What Makes a Better Nanobody Against the Babesia Pru Domain-Containing Protein

The target here is a Pru domain-containing protein from Babesia, or possibly one domain of it, and the binder is a nanobody of 122 residues. Both are numbered sequentially along the chains shown, not by an antibody scheme. The interfaces are computer models, and every binding effect is a prediction scored from those models, not a measurement.

Target sequence: MEGCIHTLFQIRAGKCLVEGDLVQPDLRKGTLALVRTEDQLLRVQWSLRDSLEPEEAFYVFEDAYLVRIDECTDGHVYALRFTENDQELLYWMQETSIGIIKGFVDMVNHTIGYRQDNRECTMMDLE

Starting nanobody: QVQLVESGGGLVQAGGSLRLSCAASGSFSRIFLTGWYRQAPGKQRELVAVILNSGITKYADSVEGRSTISSDNAKNTVYLQLSSLKPEDTAVYYCNAQSGEGREVNPENAYWGQGTQVTVSS

Backbone model:
């Protein structure tokens, strides 16, 4: 039985649909959120903006992060990635303020605790 | 589809140790998250520890420093080593597994074991 879910951060965002190499927005209005369960586990959830229940939810640990997809120059597309597999989930931010978007992404990544620079550069940086 | 069988519980003196095992079997989607939970009489079930298929672990504050969760992928088994046991650790311990692709939370792919009793006497 799932206990209380506490929303830490949220932002207006839609999903992207991936069909082979083609990425297209799902035009439905949604909310992307980082939430914490009563068990102190973190989830990234997506829901329709008028819904109280998420359509998708994914457990996240320090091997997950949000990153901008620079190839999508006509929109604010971000990926949720996991370092241990090749799955990524794409979201397009439905906010016009870049500051709000960057703030959300920074807060999510900080809370999840991903430490990319220590893992990637440890041996190279020491010499 | 997936069956989880806990073992390793029993009666132990305070200060002692136990190793609990959670063996997975059956028709099988890939398990990506396994957790140990416990429920003492009159209390809500609480998380003890979780382990991802990648080896990443997380522990509840109440057992941090006194527990180790680990996996043996060849045997489809996850272990919970409990040490420095206290009477307050007395509970039924349950294994829970989430299977599926890509870390997705899906109730149809979540499985619970029947539980194993741990009793710590003073």
């Amino acid at each position: 039985m799932e206990g209380c879910i506490h929303t830490l951060f949220q932002i207006r965002a839609g999903k992207c649909l991936v069909e082979g190499d083609l990425v297209q927005p799902d035009l439905r209005k949604g909310t992307l959120a980082l939430v914490r369960t009563e068990d102190q586990l973190l989830r990234v959830q997506w829901s329709l903006r008028d819904s109280l229940e998420p359509e998708e939810a994914f457990y996240v640990f320090e091997d997950a992060y949000l990153v901008r997809i620079d190839e999508c120059t006509d929109g604010h597309v971000y990926a949720l990635r996991f370092t241990e597999n090749d799955q990524e989930l794409l979201y397009w931010m439905q906010e016009t303020s870049i500051g709000i978007i960057k703030g959300f992404v920074d807060m999510v990544n900080h809370t999840i605790g991903y430490r990319q620079d220590n893992r990637e550069c440890t041996m190279m940086d020491l010499e | 589809q997936v069956q989880l069988v806990e073992s390793g519980g029993g009666l132990v003196q305070a200060g002692g140790s136990l190793r609990l095992s959670c063996a997975a079997s059956g028709s099988f989607s890939r398990i990506f998250l396994t957790g140990w939970y416990r429920q003492a009489p009159g209390k809500q079930r609480e998380l003890v520890a979780v382990i991802l298929n990648s080896g990443i672990t997380k522990y509840a504050d109440s057992v941090e420093g006194r527990s180790t969760i680990s996996s043996d992928n060849a045997k489809n088994t996850v272990y919970l080593q409990l040490s420095s046991l206290k009477p307050e650790d007395t509970a039924v311990y349950y294994c829970n597994a989430q299977s599926g692709e890509g870390r997705e939370v899906n109730p149809e792919n979540a499985y619970w074991g029947q539980g194993t009793q741990v009793t710590v006497s003073s």

The starting design meets the target with all three of its variable loops. In CDR1, F32 and L33 lie against target Y59, and L33 also reaches target F61. In CDR2, V50, L52, I56 and K58 cover a patch that includes target L41, F61 and D63, while S54 sits by target E84. In CDR3, R103 pairs its charge with target D63, packs on target F82 and shares a backbone hydrogen bond with target Y59. Its neighbor E104 rests on target F58, and V105 packs among target R43, A57, F58 and Y59. So the target offers greasy and aromatic residues with acidic ones around them. As you read each question, try to answer it before going on.

Rate R103F: helps, hurts, or neutral? In the current lead, R103 makes the salt bridge to target D63, the packing on F82 and the backbone bond to Y59. The mutation is predicted to hurt, and by a large margin. F103 keeps the backbone bond and still packs on F82, now touching E84 too, but the salt bridge is gone. Phenylalanine has no charge to offer D63, which probably accounts for much of the loss. R103 stays.

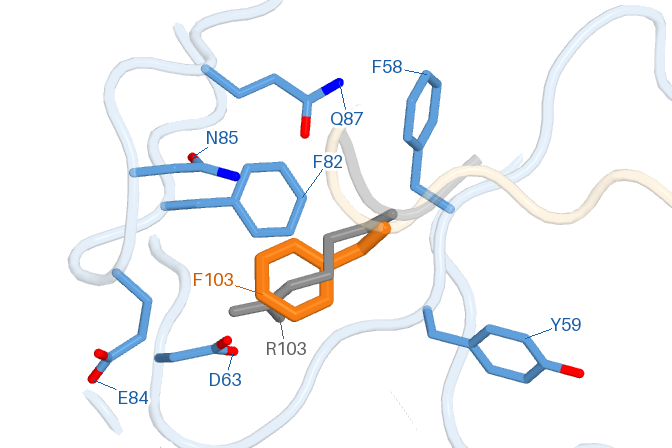
The R103F mutation, with the old side chain in gray, the new one in orange and target residues including Y59, D63 and F82 in blue. In every panel, a dashed line is a polar contact in that particular model; a bond that most other predictions lack is treated as absent in the text.

True or false: the L52W + G102H mutant binds the target less tightly than the current lead does. L52, in CDR2, packs on target F61; G102, in CDR3, only grazes target Q87. True, it is predicted to bind much less tightly. Both new residues gain contacts: W52 spreads over Y59, V60 and F61, and H102 hydrogen-bonds to Q87. Meanwhile, L33 and V50 lose their hold on F61, and L47 loses L41. The bulk of tryptophan may crowd out these neighbors, though the pair can't be split. Neither mutation is kept.

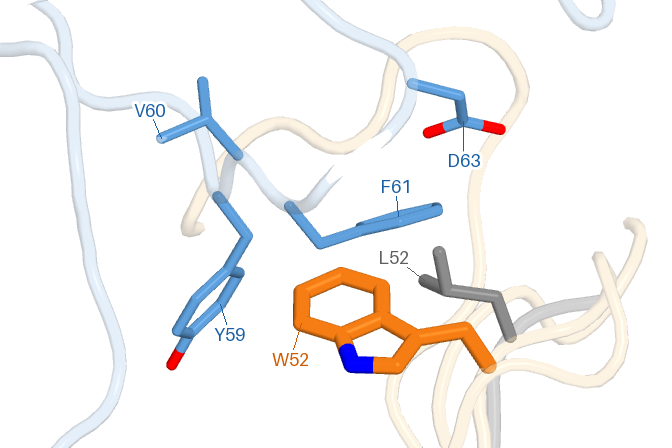
The L52W mutation beside target residues Y59, V60 and F61.

Which direction does binding move with K58Y + R103T? K58, in CDR2, packs on target L41, and R103 holds its usual contacts with Y59, D63 and F82. Downward, and the predicted drop is large. The model can place neither Y58 nor T103 with confidence, so there are no new contacts to read. Threonine is short and uncharged, so it can't replace arginine's salt bridge, but how much K58Y adds to the damage is unknown. The lead is unchanged.

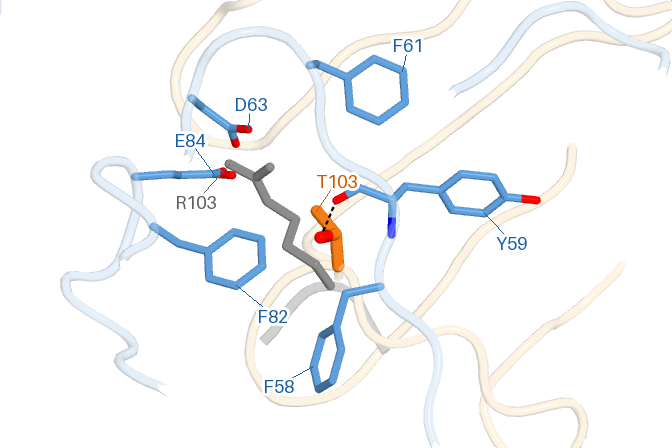
The R103T mutation near target residues Y59, D63 and F82.

Evaluate how I56P + K58R affects this binder compared with the current lead. Both positions are in CDR2: I56 packs on target E62 and D63, and K58 on target L41. The mutant probably underperforms the lead, by a clear but not extreme margin. P56 makes only faint contact with F61, E62 and D63. R58 hydrogen-bonds to the backbone of Q40, and Y37 newly packs on D39, yet these gains don't seem to pay for what is lost. Proline is smaller than isoleucine and may cover less of the surface. Both mutations are dropped.

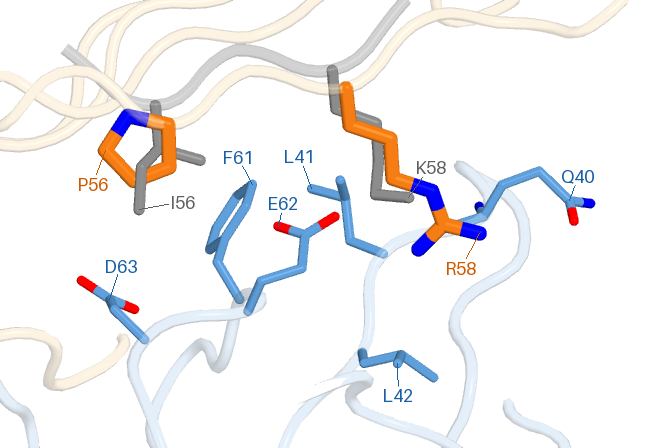
The I56P + K58R mutations near target residues Q40, L41, E62 and D63.

What's L33D + E104R likely to do to binding? L33 is the CDR1 leucine against target Y59 and F61, and E104 is the CDR3 residue on target F58. Likely diminish it, and strongly. Neither new side chain settles into a trustworthy position. Aspartate puts a charge where a greasy residue faced two aromatic rings, which is a plausible cause, but the effect of E104R can't be judged from this mutant. The lead stands.

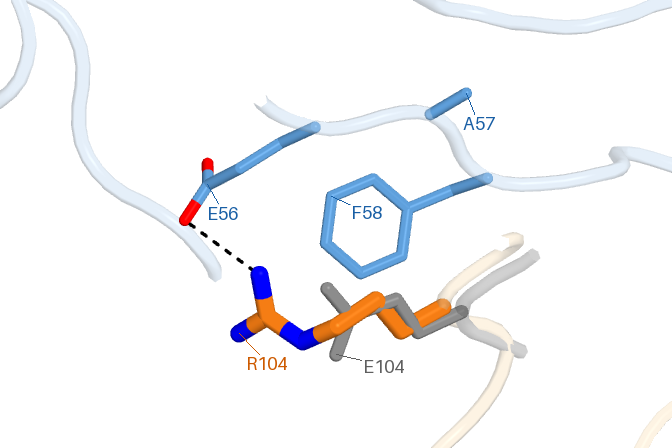
The E104R mutation near target residues E56, A57 and F58.

Will the target be bound less tightly after L52G + E104R? The leucine packs on target F61, and the glutamate on target F58. Yes, less tightly, according to the prediction, and the loss is plain. R104 is well placed this time, keeping F58 and forming a salt bridge with target E56. G52 has no side chain and makes no steady contact, so the lost cover over F61 may outweigh the new charge pair. The lead remains as it was.

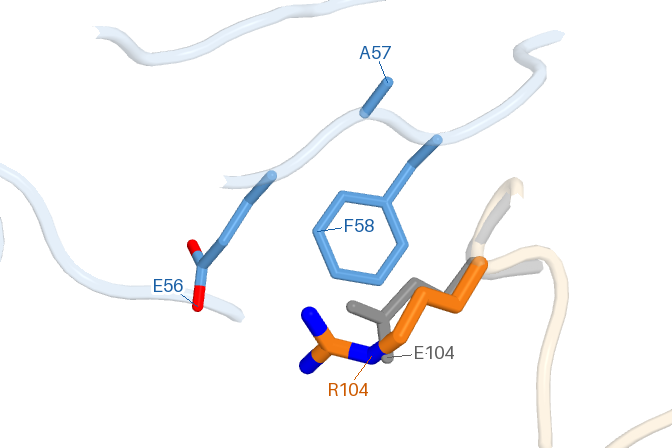
The E104R mutation, here made alongside L52G, near target residues E56 and F58.

Rate V105F: helps, hurts, or neutral? V105, in CDR3, packs on target R43, A57, F58 and Y59 and shares a backbone hydrogen bond with A57. The mutation is predicted to help, clearly. F105 keeps the backbone bond and the packing on R43, A57 and Y59, and it reaches E2 while giving up F58. The larger aromatic side chain probably fills this site better. V105F is carried forward, and the current lead now has F105.

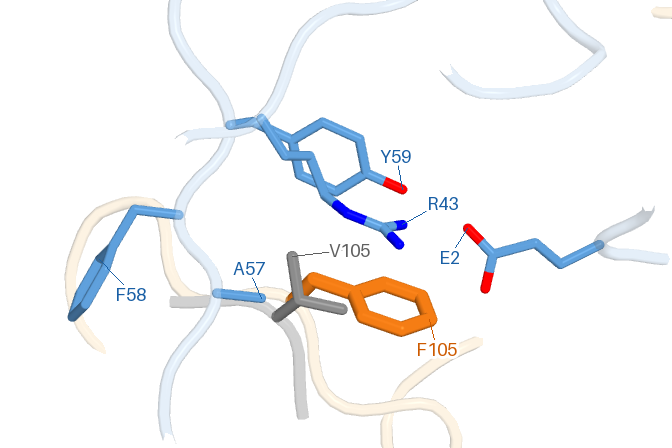
The V105F mutation among target residues E2, R43, A57 and Y59.

True or false: the F32M mutant binds the target less tightly than the current lead does. F32, in CDR1, packs on target Y59. True, it is predicted to bind less tightly, by a plain margin. M32 finds no lasting contact with the target, and V50 also loses its packing on L41. Swapping an aromatic ring for a flexible chain may cost the contact with the tyrosine. F32 is retained.

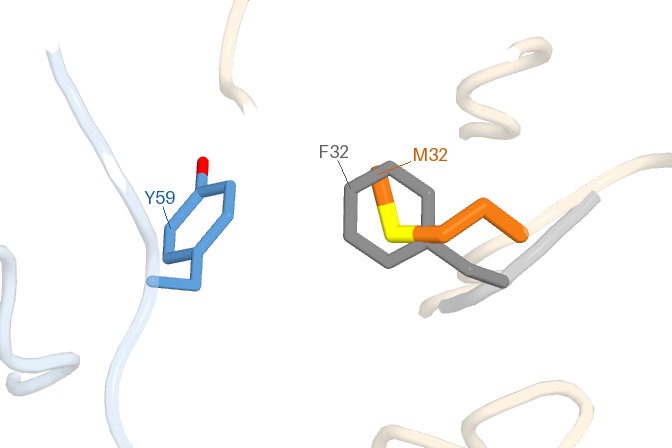
The F32M mutation near target residue Y59.

Which direction does binding move with I56K + E104F? In the current lead, I56 packs on target D63, and E104 on target F58. Downward, with a large predicted loss. That is surprising from the contacts alone: K56 touches F61 and D63, F104 touches E56 and F58, and R103 gains a hydrogen bond to the backbone of Y59. Only S54's packing on E84 disappears. The contacts don't explain the size of the drop, and neither mutation can be singled out. Both are set aside.

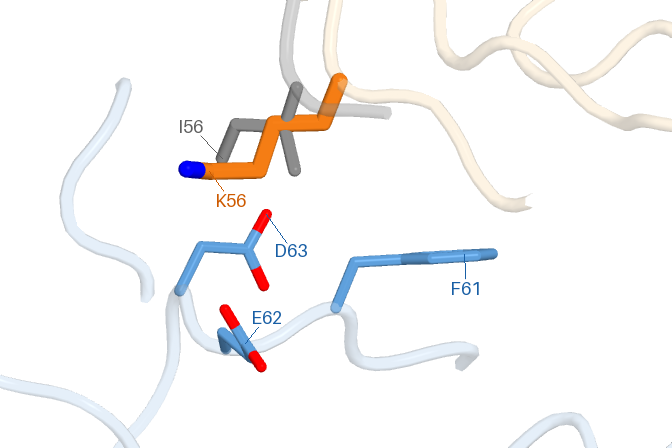
The I56K mutation near target residues F61, E62 and D63.

Evaluate how K58I + R103N affects this binder compared with the current lead. K58 now packs on target L41 and F61, while R103 still bridges to D63, packs on F82 and bonds to the backbone of Y59. The mutant probably underperforms the lead, plainly. N103 does rather well at Y59, adding a side-chain hydrogen bond to its backbone, and it keeps F82. But asparagine is neutral, so the salt bridge with D63 is lost, which may matter most. I58 also lets go of L41. Neither mutation is adopted.

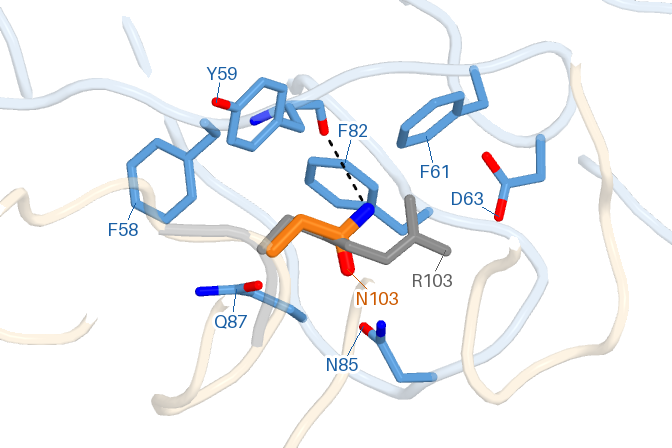
The R103N mutation near target residues Y59, D63 and F82.

What's G55K + Q98H likely to do to binding? G55, in CDR2, has no steady contact with the target, and Q98, in CDR3, only brushes target Y59. Likely enhance it, by a clear margin. K55 forms a salt bridge with E84, and H98 packs on and hydrogen-bonds to Y59. N53 also gains E84, while L47 and K58 lose L41. A positive charge facing an acidic residue is a sensible source of gain, though the two mutations can't be credited separately. Both join F105 in the current lead.

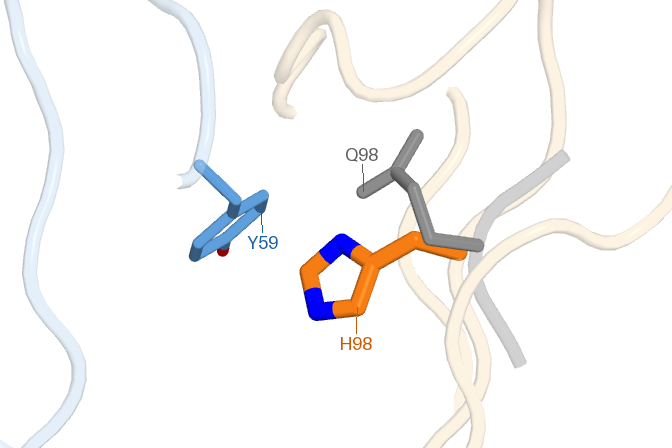
The Q98H mutation, made together with G55K, beside target residue Y59.

Will the target be bound less tightly after V50I + L52F? Both are CDR2 residues: V50 packs on target L41 and F61, and L52 on target F61. Yes, less tightly, by a plain predicted margin. I50 and F52 both still pack on F61, but I50 loses L41, F32 loses Y59, and R45 loses a salt bridge with D39. The larger side chains may push their surroundings out of place. V50 and L52 remain.

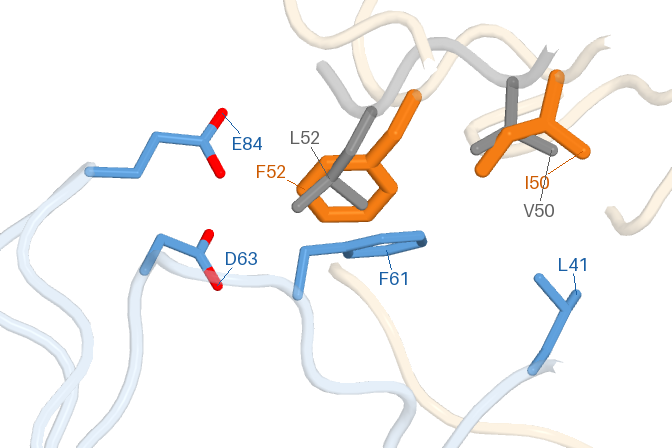
The V50I + L52F mutations near target residues L41 and F61.

Rate G102M: helps, hurts, or neutral? G102, in CDR3, makes no steady contact in the current lead. The mutation is predicted to be neutral. M102 packs on target Q87, and K58 gains a hydrogen bond to the backbone of Q40, but H98 loses its hydrogen bond to Y59, and R103 loses packing on F58 and Y59. The gains and losses may simply cancel. The lead keeps G102.

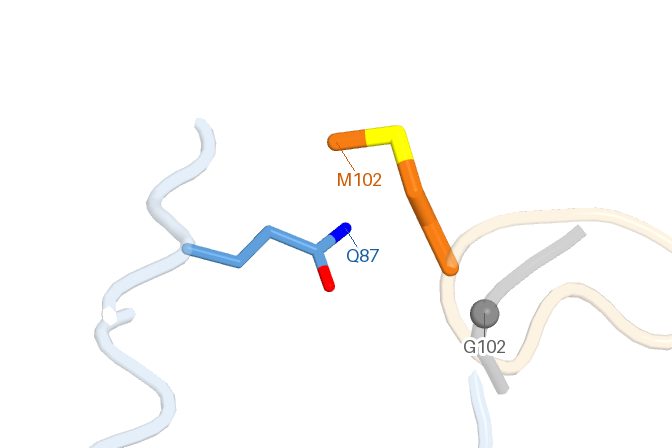
The G102M mutation near target residue Q87.

True or false: the L52G + K55R mutant binds the target less tightly than the current lead does. L52 packs on target F61, and K55 makes its salt bridge with target E84. True, and the predicted loss is large. Neither G52 nor R55 holds a steady contact. Glycine can't replace leucine's greasy cover. Arginine has the same charge as lysine, so charge alone doesn't explain why the link to E84 fails. Both mutations are rejected.

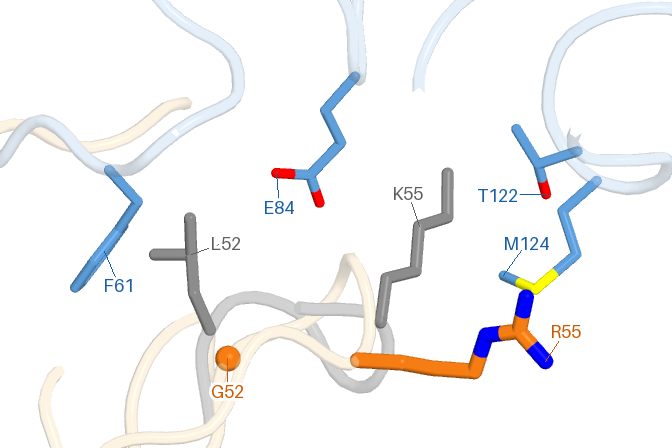
The L52G + K55R mutations near target residues F61 and E84.

Which direction does binding move with R103H + F105N? R103 is now linked by charge to target D63 and E84 and packs on F58, Y59 and F82; F105 packs on E2, R43, A57 and Y59. Downward, and steeply, in the prediction. The model is unsure where either new residue goes. Two major CDR3 anchors change at once, and a small polar asparagine is a poor stand-in for phenylalanine's packing, but the blame can't be divided. R103 and F105 stay.

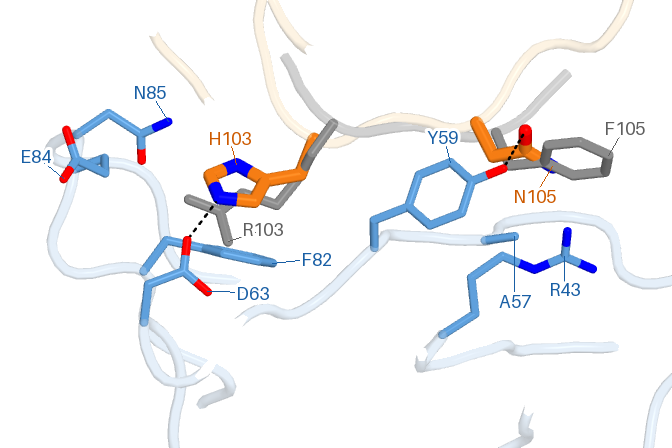
The R103H + F105N mutations near target residues R43, A57, Y59 and D63.

Evaluate how G102M + E104R affects this binder compared with the current lead. G102 has no steady contact, and E104 packs on target F58. The mutant probably outperforms the lead, clearly. R104 keeps F58 and adds a salt bridge with E56, while M102 only lightly touches F58, N85 and Q87. Since G102M alone was flat, the positive charge opposite E56 is the likelier source of the gain, at least with M102 beside it. Both mutations are carried forward.

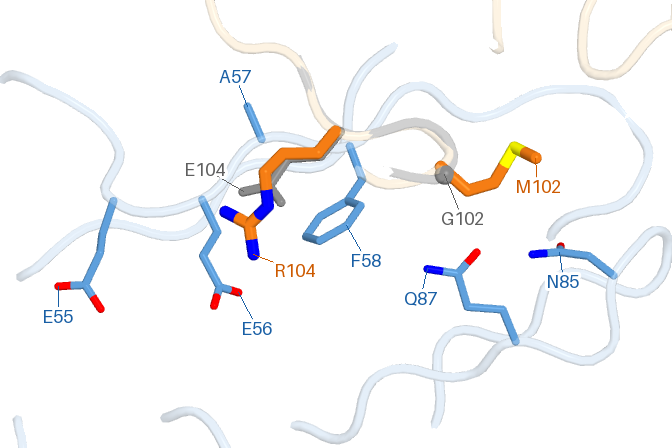
The G102M + E104R mutations near target residues E56, F58, N85 and Q87.

That last mutant is the best design overall, predicted to be far better than the start. It carries G55K, Q98H, G102M, E104R and V105F.

Final nanobody: QVQLVESGGGLVQAGGSLRLSCAASGSFSRIFLTGWYRQAPGKQRELVAVILNSKITKYADSVEGRSTISSDNAKNTVYLQLSSLKPEDTAVYYCNAHSGEMRRFNPENAYWGQGTQVTVSS

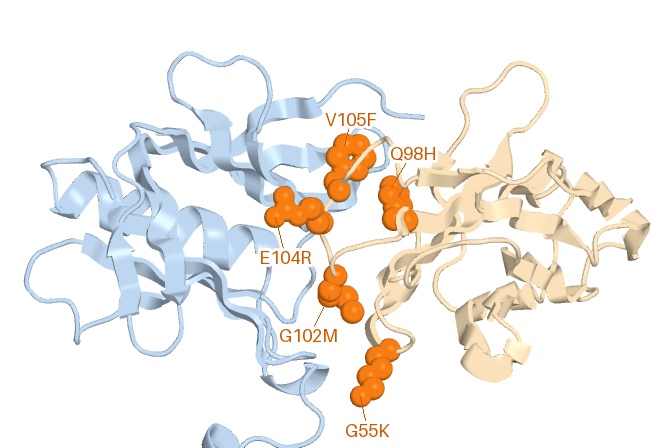
The whole final complex, with the target in pale blue, the binder in pale orange and the side chains that differ from the start as orange spheres.

What, then, does this target want from a binder? The predictions favor a positive charge where the target is acidic. R103 is the clearest case: phenylalanine alone cost a great deal there, and threonine, asparagine and histidine all lost in company. K55 facing E84 and R104 facing E56 look useful too, but each arrived with a partner, and E104R did not rescue L33D or L52G. The predictions also favor a large aromatic residue at 105, against A57 and Y59, and leucine at 52 against F61, where glycine, tryptophan and phenylalanine all appeared in losing mutants. Keep F32, since methionine lost there, and be wary of a charge at L33 or of changing V50, I56 or K58, though those warnings rest on paired mutations. Above all, avoid trading a well-seated residue for new contacts elsewhere: several mutants gained contacts and were still predicted to bind less tightly.